Student: The target is a response regulator receiver protein from Halobacteria: MTETPHTQPEPARILLVEDNPGDVRLTKEAFKQGRIENDLYVVSDGTEALEFLSKHGEYADVPRPDLILLDLNLPGKDGEDVLEDLKADPKLQSIPVIVLTSSRAEEDIARSYELHANAYLTKPVDPDEFIETVRAFEKFWFSVVRLPPEVDPQ

The starting design is a 78-residue minibinder: SMTYEELKEKAFRMALKVYEKGELSLVLEMFELFKNYPEILENAIEFVEVVLKNRDIPEKKEVEELIERYREVVKEQR

Predicted structure:
């Protein structure tokens, strides 16, 4: 009997800020196919994202996310407002943010905030490519996040 | 040496830069950073393989050779 003896780490907590139902479904599919257990939380605008991140209202009991996926193509300037709020709050500044973009203009906007978001996942060029990229990044990044604090990589 | 928080931030930024640019020196730096952590290194290799498959990157052949070398590093630490 072959067994994977690995204790499963606590599920990775991912906040997706996205108002497009098709893109939400695509992202859910990406994480469903991964080998890493995760809890994907979805909010549809900047106000809801802030309530989630500050644990207000209906989000009083939600966990702090390990990763935020942020679509800048939200109504108005909501995507930029989320970036600004993340930058302004010391408790949130350390949460990695991946900005989901479809254009160079969106990349330039995200870069101006100088958060942890220095790269962009292109949507929706190829659904299979998007899914594969998100899964591979998640697997790598969360294996680093789960290292014991005293570990020295050198 | 690097603190744990510095390591996490560096790893995040490196992965995103590798996805954007795929430069050989960036890939080498990523693999060297985790050469003593075979599970993480294996995941980093897998991530770079996805980048190679899905993006037009410079020095693709050289990156493929680097992947094969670091697969051997993973095997040596099993």
């Amino acid at each position: 009997m072959t067994e994977t003896p690995h204790t499963q780490p606590e599920p990775a907590r991912i906040l997706l800020v996205e108002d497009n139902p098709g893109d939400v479904r695509l992202t859910k599919e990406a994480f469903k196919q991964g080998r890493i257990e995760n809890d994907l939380y979805v909010v549809s605008d900047g106000t809801e994202a802030l309530e989630f991140l500050s644990k207000h209202g209906e989000y009083a009991d939600v966990p702090r996310p390990d990763l935020i996926l942020l679509d800048l193509n939200l109504p108005g300037k909501d995507g930029e407002d989320v970036l600004e709020d993340l930058k302004a709050d010391p408790k949130l500044q350390s949460i990695p943010v991946i900005v989901l973009t479809s254009s160079r203009a969106e990349e330039d906007i995200a870069r101006s905030y100088e958060l942890h978001a220095n790269a962009y996942l292109t949507k929706p060029v190829d659904p299979d490519e998007f899914i594969e990229t998100v899964r591979a990044f998640e697997k790598f990044w969360f294996s680093v996040v789960r290292l014991p604090p005293e570990v020295d990589p050198q | 040496s690097m603190t744990y928080e510095e390591l996490k931030e560096k790893a995040f930024r490196m992965a995103l830069k590798v996805y954007e640019k795929g430069e050989l020196s960036l890939v080498l730096e990523m693999f060297e950073l985790f050469k003593n952590y075979p599970e993480i290194l294996e995941n980093a290799i897998e991530f770079v393989e996805v980048v190679l498959k899905n993006r037009d990157i410079p020095e693709k052949k050289e990156v493929e050779e680097l992947i094969e070398r670091y697969r051997e590093v993973v095997k040596e630490q099993r």

Where do they meet?

Tutor: Binder helix 1 lies along the target's P96, I98, A119, L121, F137 and W141. Helix 2 touches target F140, and helix 3 runs beside target E129 to L147. All structures and outcomes here are computed rather than measured, with each effect judged by comparing predicted interfaces. Changes are always in the binder, and each mutant is compared with the baseline, the best design so far.

Student: After R13K/Y19V/E20Q, does predicted binding go down?

Tutor: Yes, it goes down. In helix 1, Y19 rests on target L121 and T133, while the smaller valine reaches only L121. K13 remains marginal, and Q20 settles against target Y120. Lost coverage at 19 may matter, but the changes can't be separated.

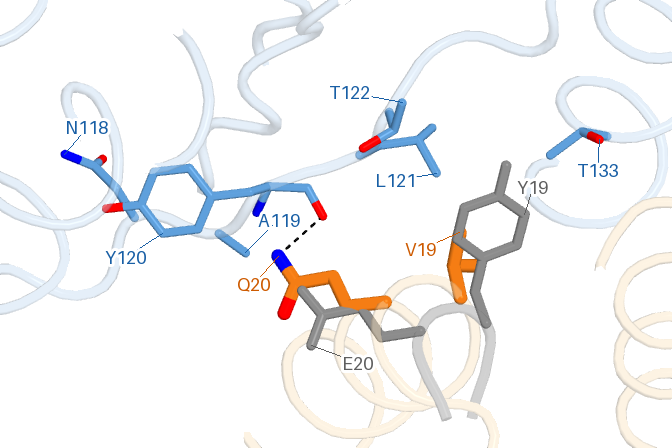
Y19V and E20Q near target Y120, L121 and T133, with old side chains gray, new ones orange and target residues blue. Only one of the repeated predictions is pictured each time, with dashes for its possible hydrogen bonds; the description keeps to bonds found in a majority of the models.

Student: Is E20P/L33K/N54Y expected to increase affinity?

Tutor: No, a decrease is expected. Y54 in helix 3 keeps asparagine's contact with target E129 and adds a hydrogen bond to E132. However, P20 only grazes the target and may disturb helix 1. Position 33 in helix 2 has no lasting contact either way.

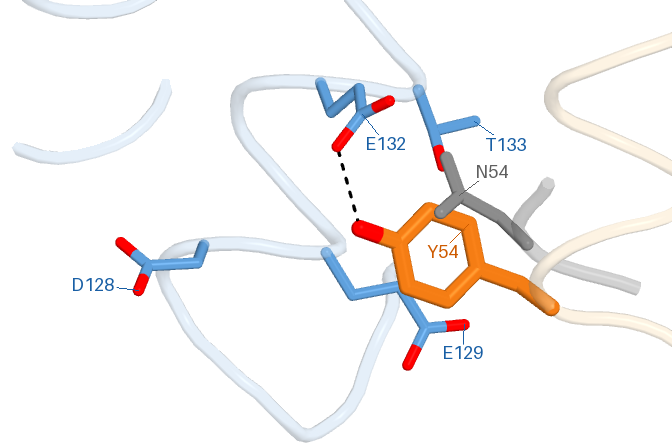
N54Y beside target E129 and E132.

Student: Does A15P/L16F/I40V compromise predicted binding relative to the baseline?

Tutor: No, it's an improvement, and becomes the baseline. F16 keeps leucine's contacts with target I98 and F137, trading A119 for P96, N118 and T133. Binder F12 gains target S94, I95 and a backbone hydrogen bond to N118. P15 and helix 3's V40 keep their predecessors' partners. The broader ring plausibly fills this largely nonpolar patch better, though no change is isolated.

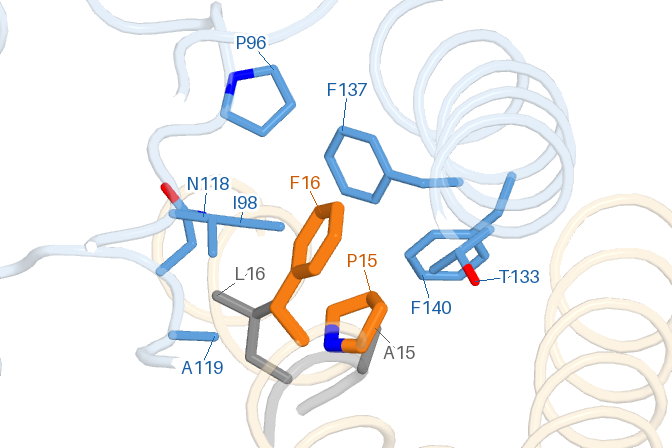
L16F and A15P near target P96, I98, F137 and F140.

Student: With F12L/F16L/E20D, does modelled binding fall?

Tutor: Yes, it falls. L12 holds target P96 and W141 but gives up S94, I95, N118 and F137, while L16 loses P96 and T133. D20 pairs with target R111 but sits near the like-charged E107. Leucine is hydrophobic, yet apparently too small to replace these rings.

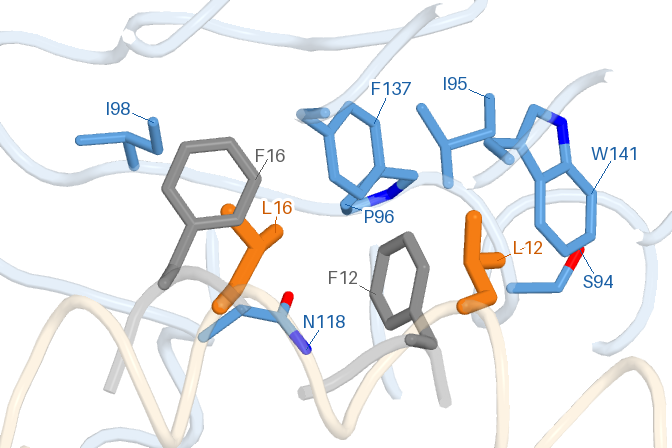
F16L and F12L near target P96, F137 and W141.

Student: Should we expect higher affinity from F12T/R13S/E20M?

Tutor: No, a large decrease is expected. The mutant can't be placed reliably, so its contacts are unknown. It removes F12's ring, R13's hydrogen bond to the target H116 backbone, and the acidic side chain resting on target A119.

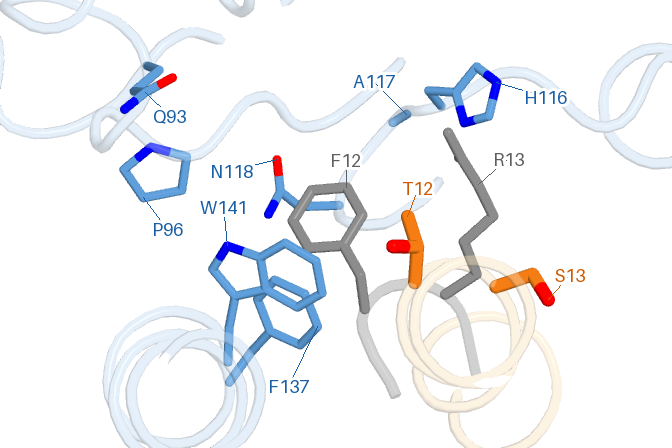
F12T and R13S with target P96, H116 and W141.

Student: Is predicted binding compromised by Y4H/P15M/E20V?

Tutor: Yes, severely. Early in helix 1, H4 hydrogen-bonds to the target backbone but lacks tyrosine's packing on L147, P148 and P149. V20 moves from target A119 to R111. M15 still touches target F137 and F140, but binder A11 loses F140 and W141, hinting that the helix sits differently.

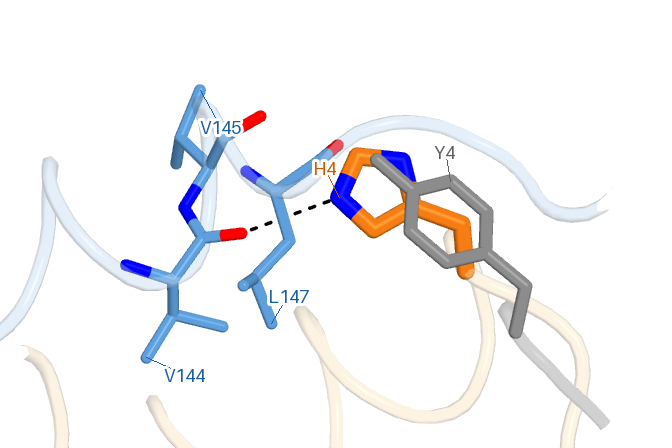
Y4H near target V144, V145 and L147, with the old binder laid onto the new pose.

Student: After F12Q/F16Y/E20V, does computed binding drop?

Tutor: Yes, sharply. Q12 retains only target W141. Y16 leaves P96, I98, T133 and F137 to lie against N118 and Y120, and V20 also shifts, to target R111 and Y120. Polar groups at 12 and 16 probably suit the greasy patch poorly.

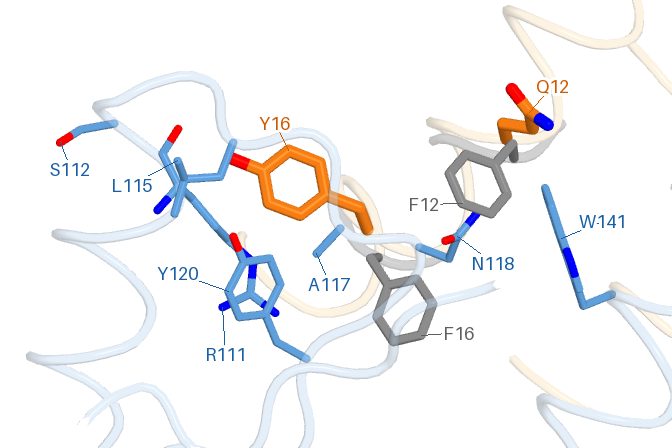
F16Y and F12Q near target N118, Y120 and W141, with the old binder laid onto the new pose.

Student: Is F12Q/F16Y/F34L expected to raise affinity?

Tutor: No, a steep decline is expected, and no trustworthy binding arrangement emerges. Besides repeating those polar changes, it shrinks F34, which covers target F140 and V144 from helix 2. The shared pair is suspect, and F34L's own effect is unknown.

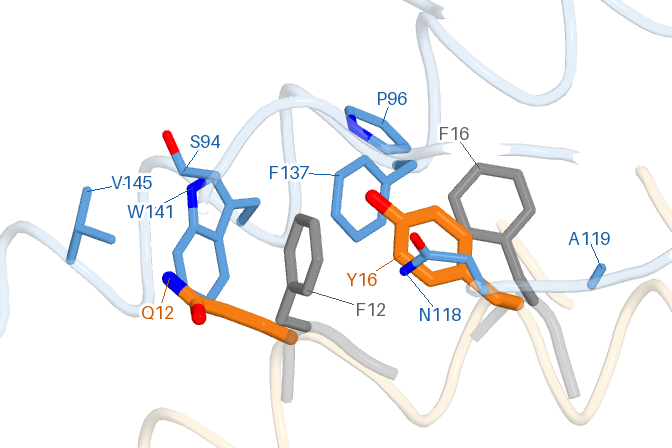
F16Y and F12Q near target P96, F137 and W141, with the mutant laid onto the baseline's pose.

Student: Does A11K/F12M/E46R weaken predicted binding against the baseline?

Tutor: Yes, greatly, and the binder shifts. A11 nestles against target F140, W141 and V144, whereas the long, charged lysine hardly engages. M12 keeps only W141. In helix 3, R46 replaces a salt bridge to target K139 with neighboring positive charges. Any of these could hurt.

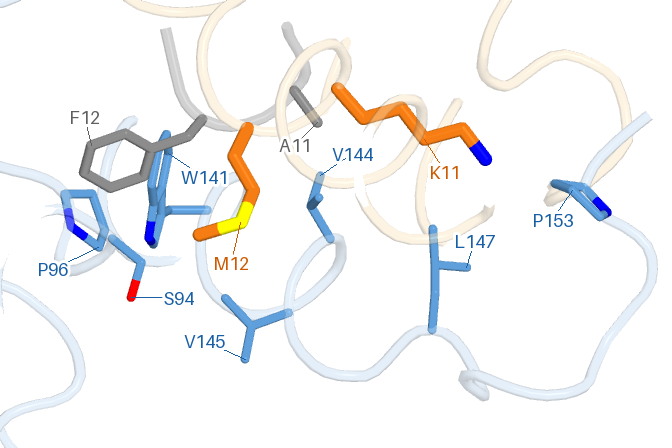
F12M and A11K near target W141, V144 and L147.

Student: With R13D/E20V, does predicted binding go down?

Tutor: Yes, it does. D13 loses the hydrogen bond to target H116, and V20 merely brushes A119 and its neighbors. Binder F12 also lets go of target N118, so these flanking positions may help seat the central rings.

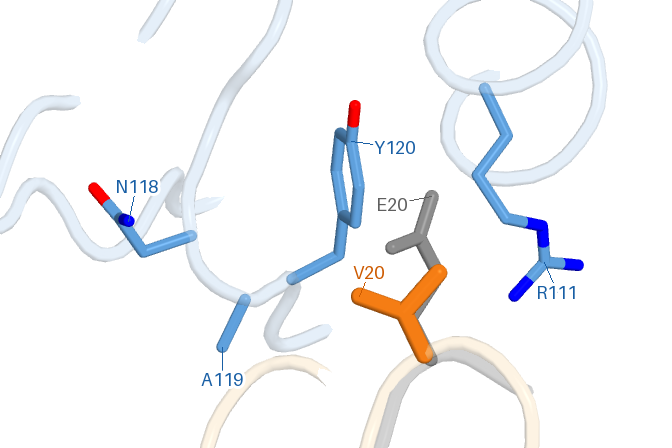
E20V near target N118, A119 and Y120, with the old binder laid onto the new pose.

Student: Is an affinity gain expected from K8V/R13Y?

Tutor: Yes, an increase is expected, and this is the new baseline. In helix 1, V8 keeps lysine's contact with target W141 and adds V145. Y13 exchanges the H116 hydrogen bond for packing against target N118. Binder Y4 loses target L147, but the added packing seems to outweigh that, whichever change contributes more.

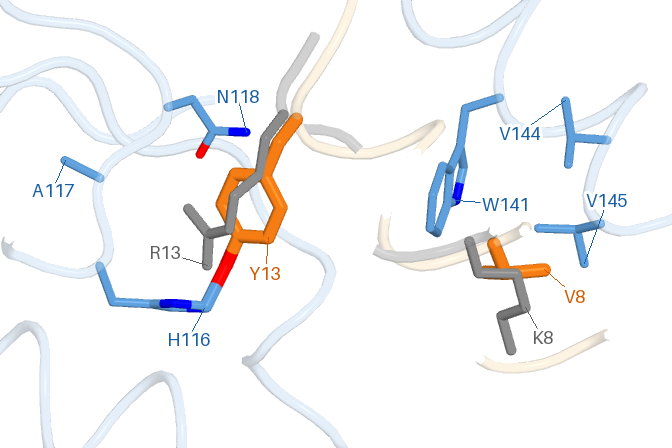
R13Y and K8V near target N118, W141 and V145.

Student: Does Y13D/P15M compromise modelled binding?

Tutor: Yes, heavily. D13 loses target N118 and finds no stable partner. M15 adds target W141 to F137 and F140, yet binder A11 loses F140, and F12 loses I95 and its N118 hydrogen bond. Both M15 mutants pull A11 off F140, which suggests crowding.

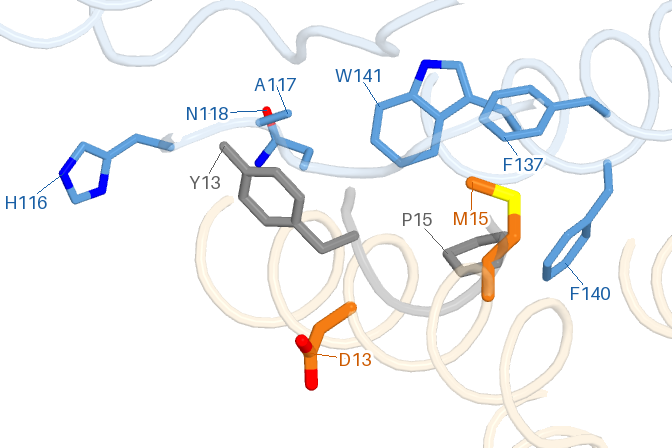
P15M and Y13D near target N118, F137 and F140.

Student: After S1D/E46L, does predicted binding decline?

Tutor: Yes, it declines. Position 1, at the binder's tip, has no consistent contact before or after. Leucine at 46 can't form glutamate's salt bridge with target K139, which is the likelier cause.

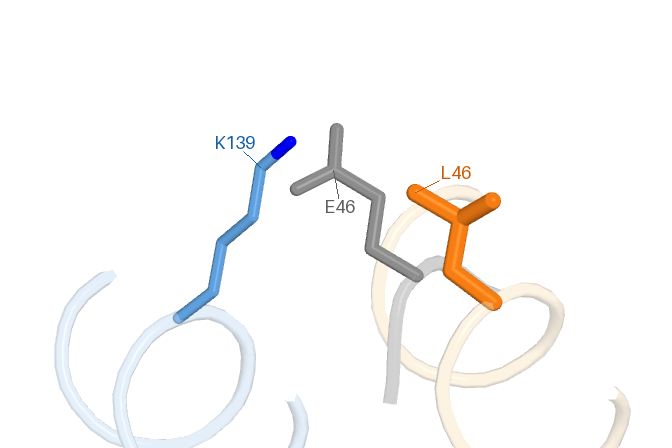
E46L beside target K139.

Student: Is F16Y/E20D expected to improve affinity?

Tutor: No, a decrease is expected. In this baseline E20 forms a salt bridge with target R111, and D20 keeps it while adding a hydrogen bond to the Y120 backbone. Y16 gains target A119 but loses P96, N118 and T133, and binder F12's N118 hydrogen bond goes. The hydroxyl may be hard to bury here.

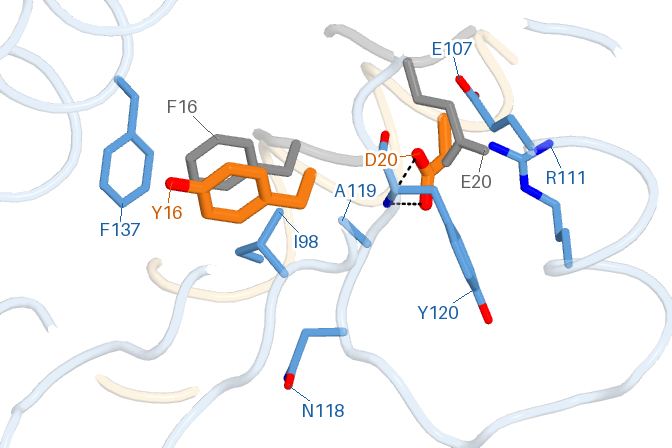
F16Y and E20D near target I98, R111 and Y120.

Student: Does F16W/Y19I/N54Y compromise predicted binding relative to the baseline?

Tutor: No, it improves it, and all three are carried forward. W16 keeps all of phenylalanine's partners and reaches target L67 and V134 too, suggesting there is room for a larger ring. I19 gives up target E129 and F130 but holds L121 and T133. Y54 keeps E129 and the E132 hydrogen bond, adding packing on target D128 and E132 and a hydrogen bond to target R35. N54Y also appears in an earlier losing mutant, so it guarantees nothing.

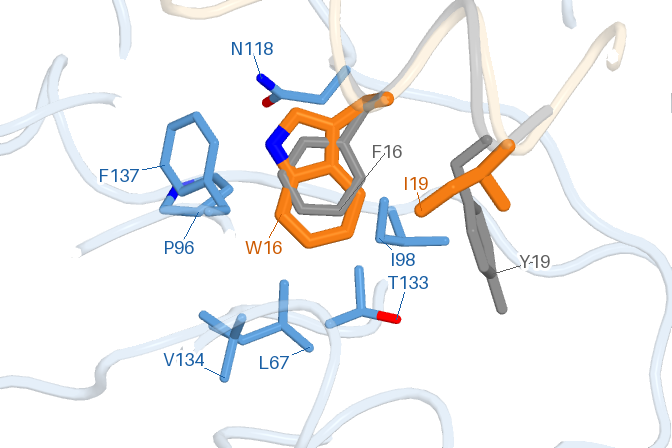
F16W and Y19I near target L67, T133 and V134.

Student: With Y13W/E20L/R55K, does computed binding go down?

Tutor: Yes, a long way. L20 forfeits the salt bridge to target R111 and lies on Y113 and Y120. K55, in the loop after helix 3, loses arginine's salt bridge to target E129. W13 adds target P96, but binder W16 loses it, as though the two rings compete.

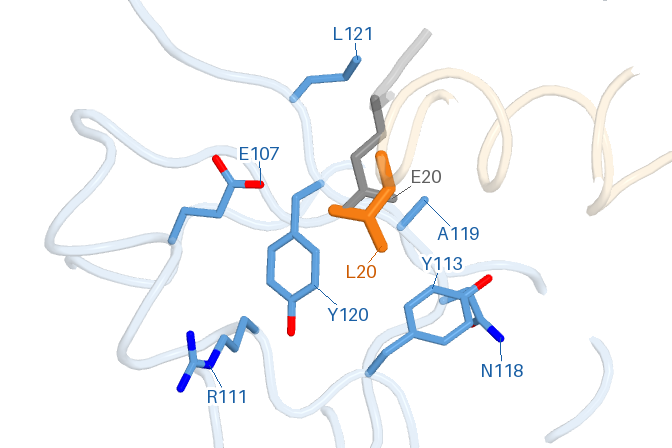
E20L near target R111, Y113 and Y120.

Student: Should F12L/W16F/L26A raise predicted affinity?

Tutor: No, a large drop is expected. L12 loses target I95, P96 and F137, and F16 no longer reaches target L67, I98, T133 or V134. Position 26 in helix 2 stays off the interface. Shrinking both central residues probably leaves the patch underfilled.

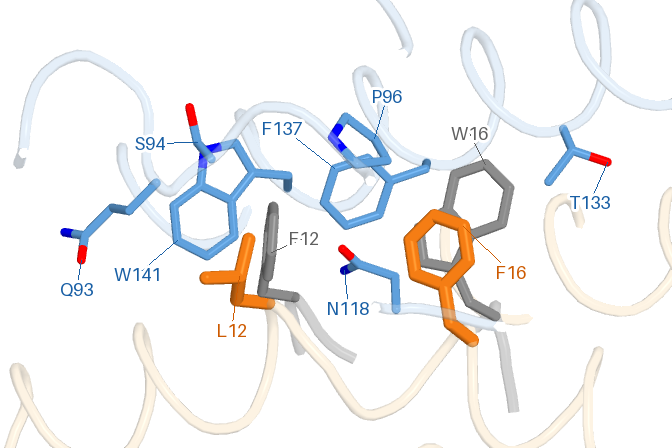
W16F and F12L near target P96, F137 and W141.

Student: Does W16L/V40I, restoring two starting residues, compromise predicted binding?

Tutor: Yes, severely. I40 touches the same target residues as valine: F140, S143, V144 and L147. L16 manages only target I98, A119 and F137, and binder F12 loses its N118 hydrogen bond. That points to the missing tryptophan.

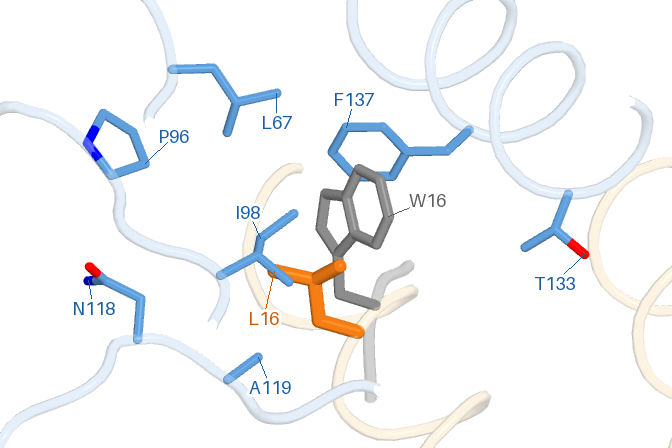
W16L near target L67, I98 and F137.

Student: After L7Y/Y54F, does modelled binding fall?

Tutor: Yes, steeply. L7 in helix 1 touches target V144 and P153, while tyrosine there makes no lasting contact. F54 preserves the packing but, lacking a hydroxyl, loses the hydrogen bonds to target R35 and E132. Either loss could matter.

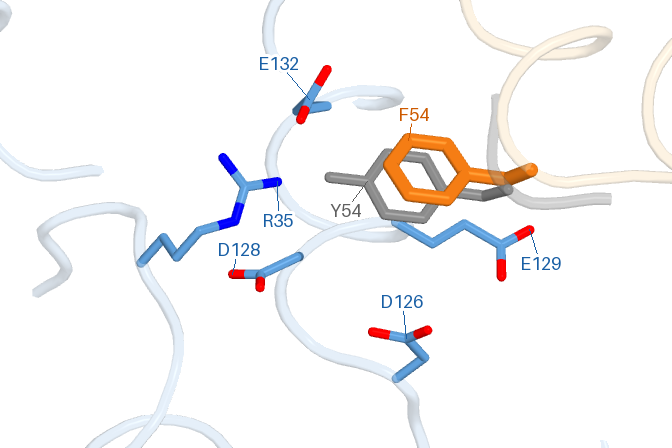
Y54F near target R35, D128 and E132.

Student: Which design is best overall?

Tutor: The one carrying K8V/R13Y/A15P/L16W/Y19I/I40V/N54Y. It has a confidently modelled interface and is predicted to bind far better than the start: SMTYEELVEKAFYMPWKVIEKGELSLVLEMFELFKNYPEVLENAIEFVEVVLKYRDIPEKKEVEELIERYREVVKEQR

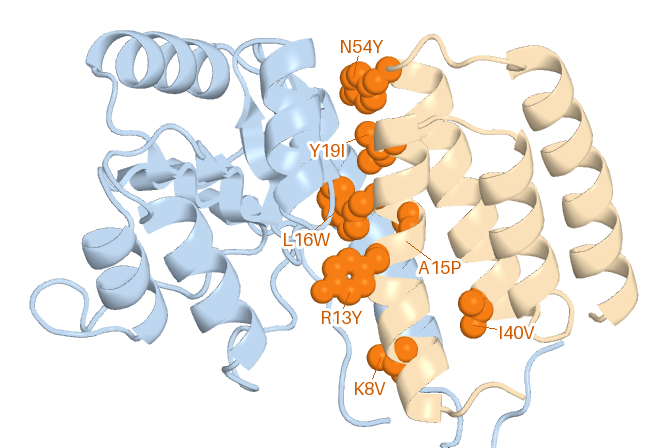
The final complex, with the target pale blue, the binder pale orange and side chains that differ from the start as orange spheres.

Student: So what does this target want from a binder?

Tutor: The predictions favor large, hydrophobic aromatics in the middle of helix 1: F12 against target P96, F137 and W141, and W16 reaching L67, I98 and V134. Around them, they favor compact A11 and P15, aliphatic L7, V8 and I19, and Y13 against target N118. Binder F34, V40 and F47 extend the nonpolar cover over the target's F137, F140 and V144.

At the edges, they favor complementary polar groups: binder E20 with target R111, E46 with K139, R55 with E129, and Y54's hydroxyl with R35 and E132.

They disfavor smaller or more polar residues at 12 and 16, long side chains at 11 and 15, aspartate at 13, and giving up those salt bridges. Since every mutant combines changes, these preferences are inferences, firmest where several mutants agree.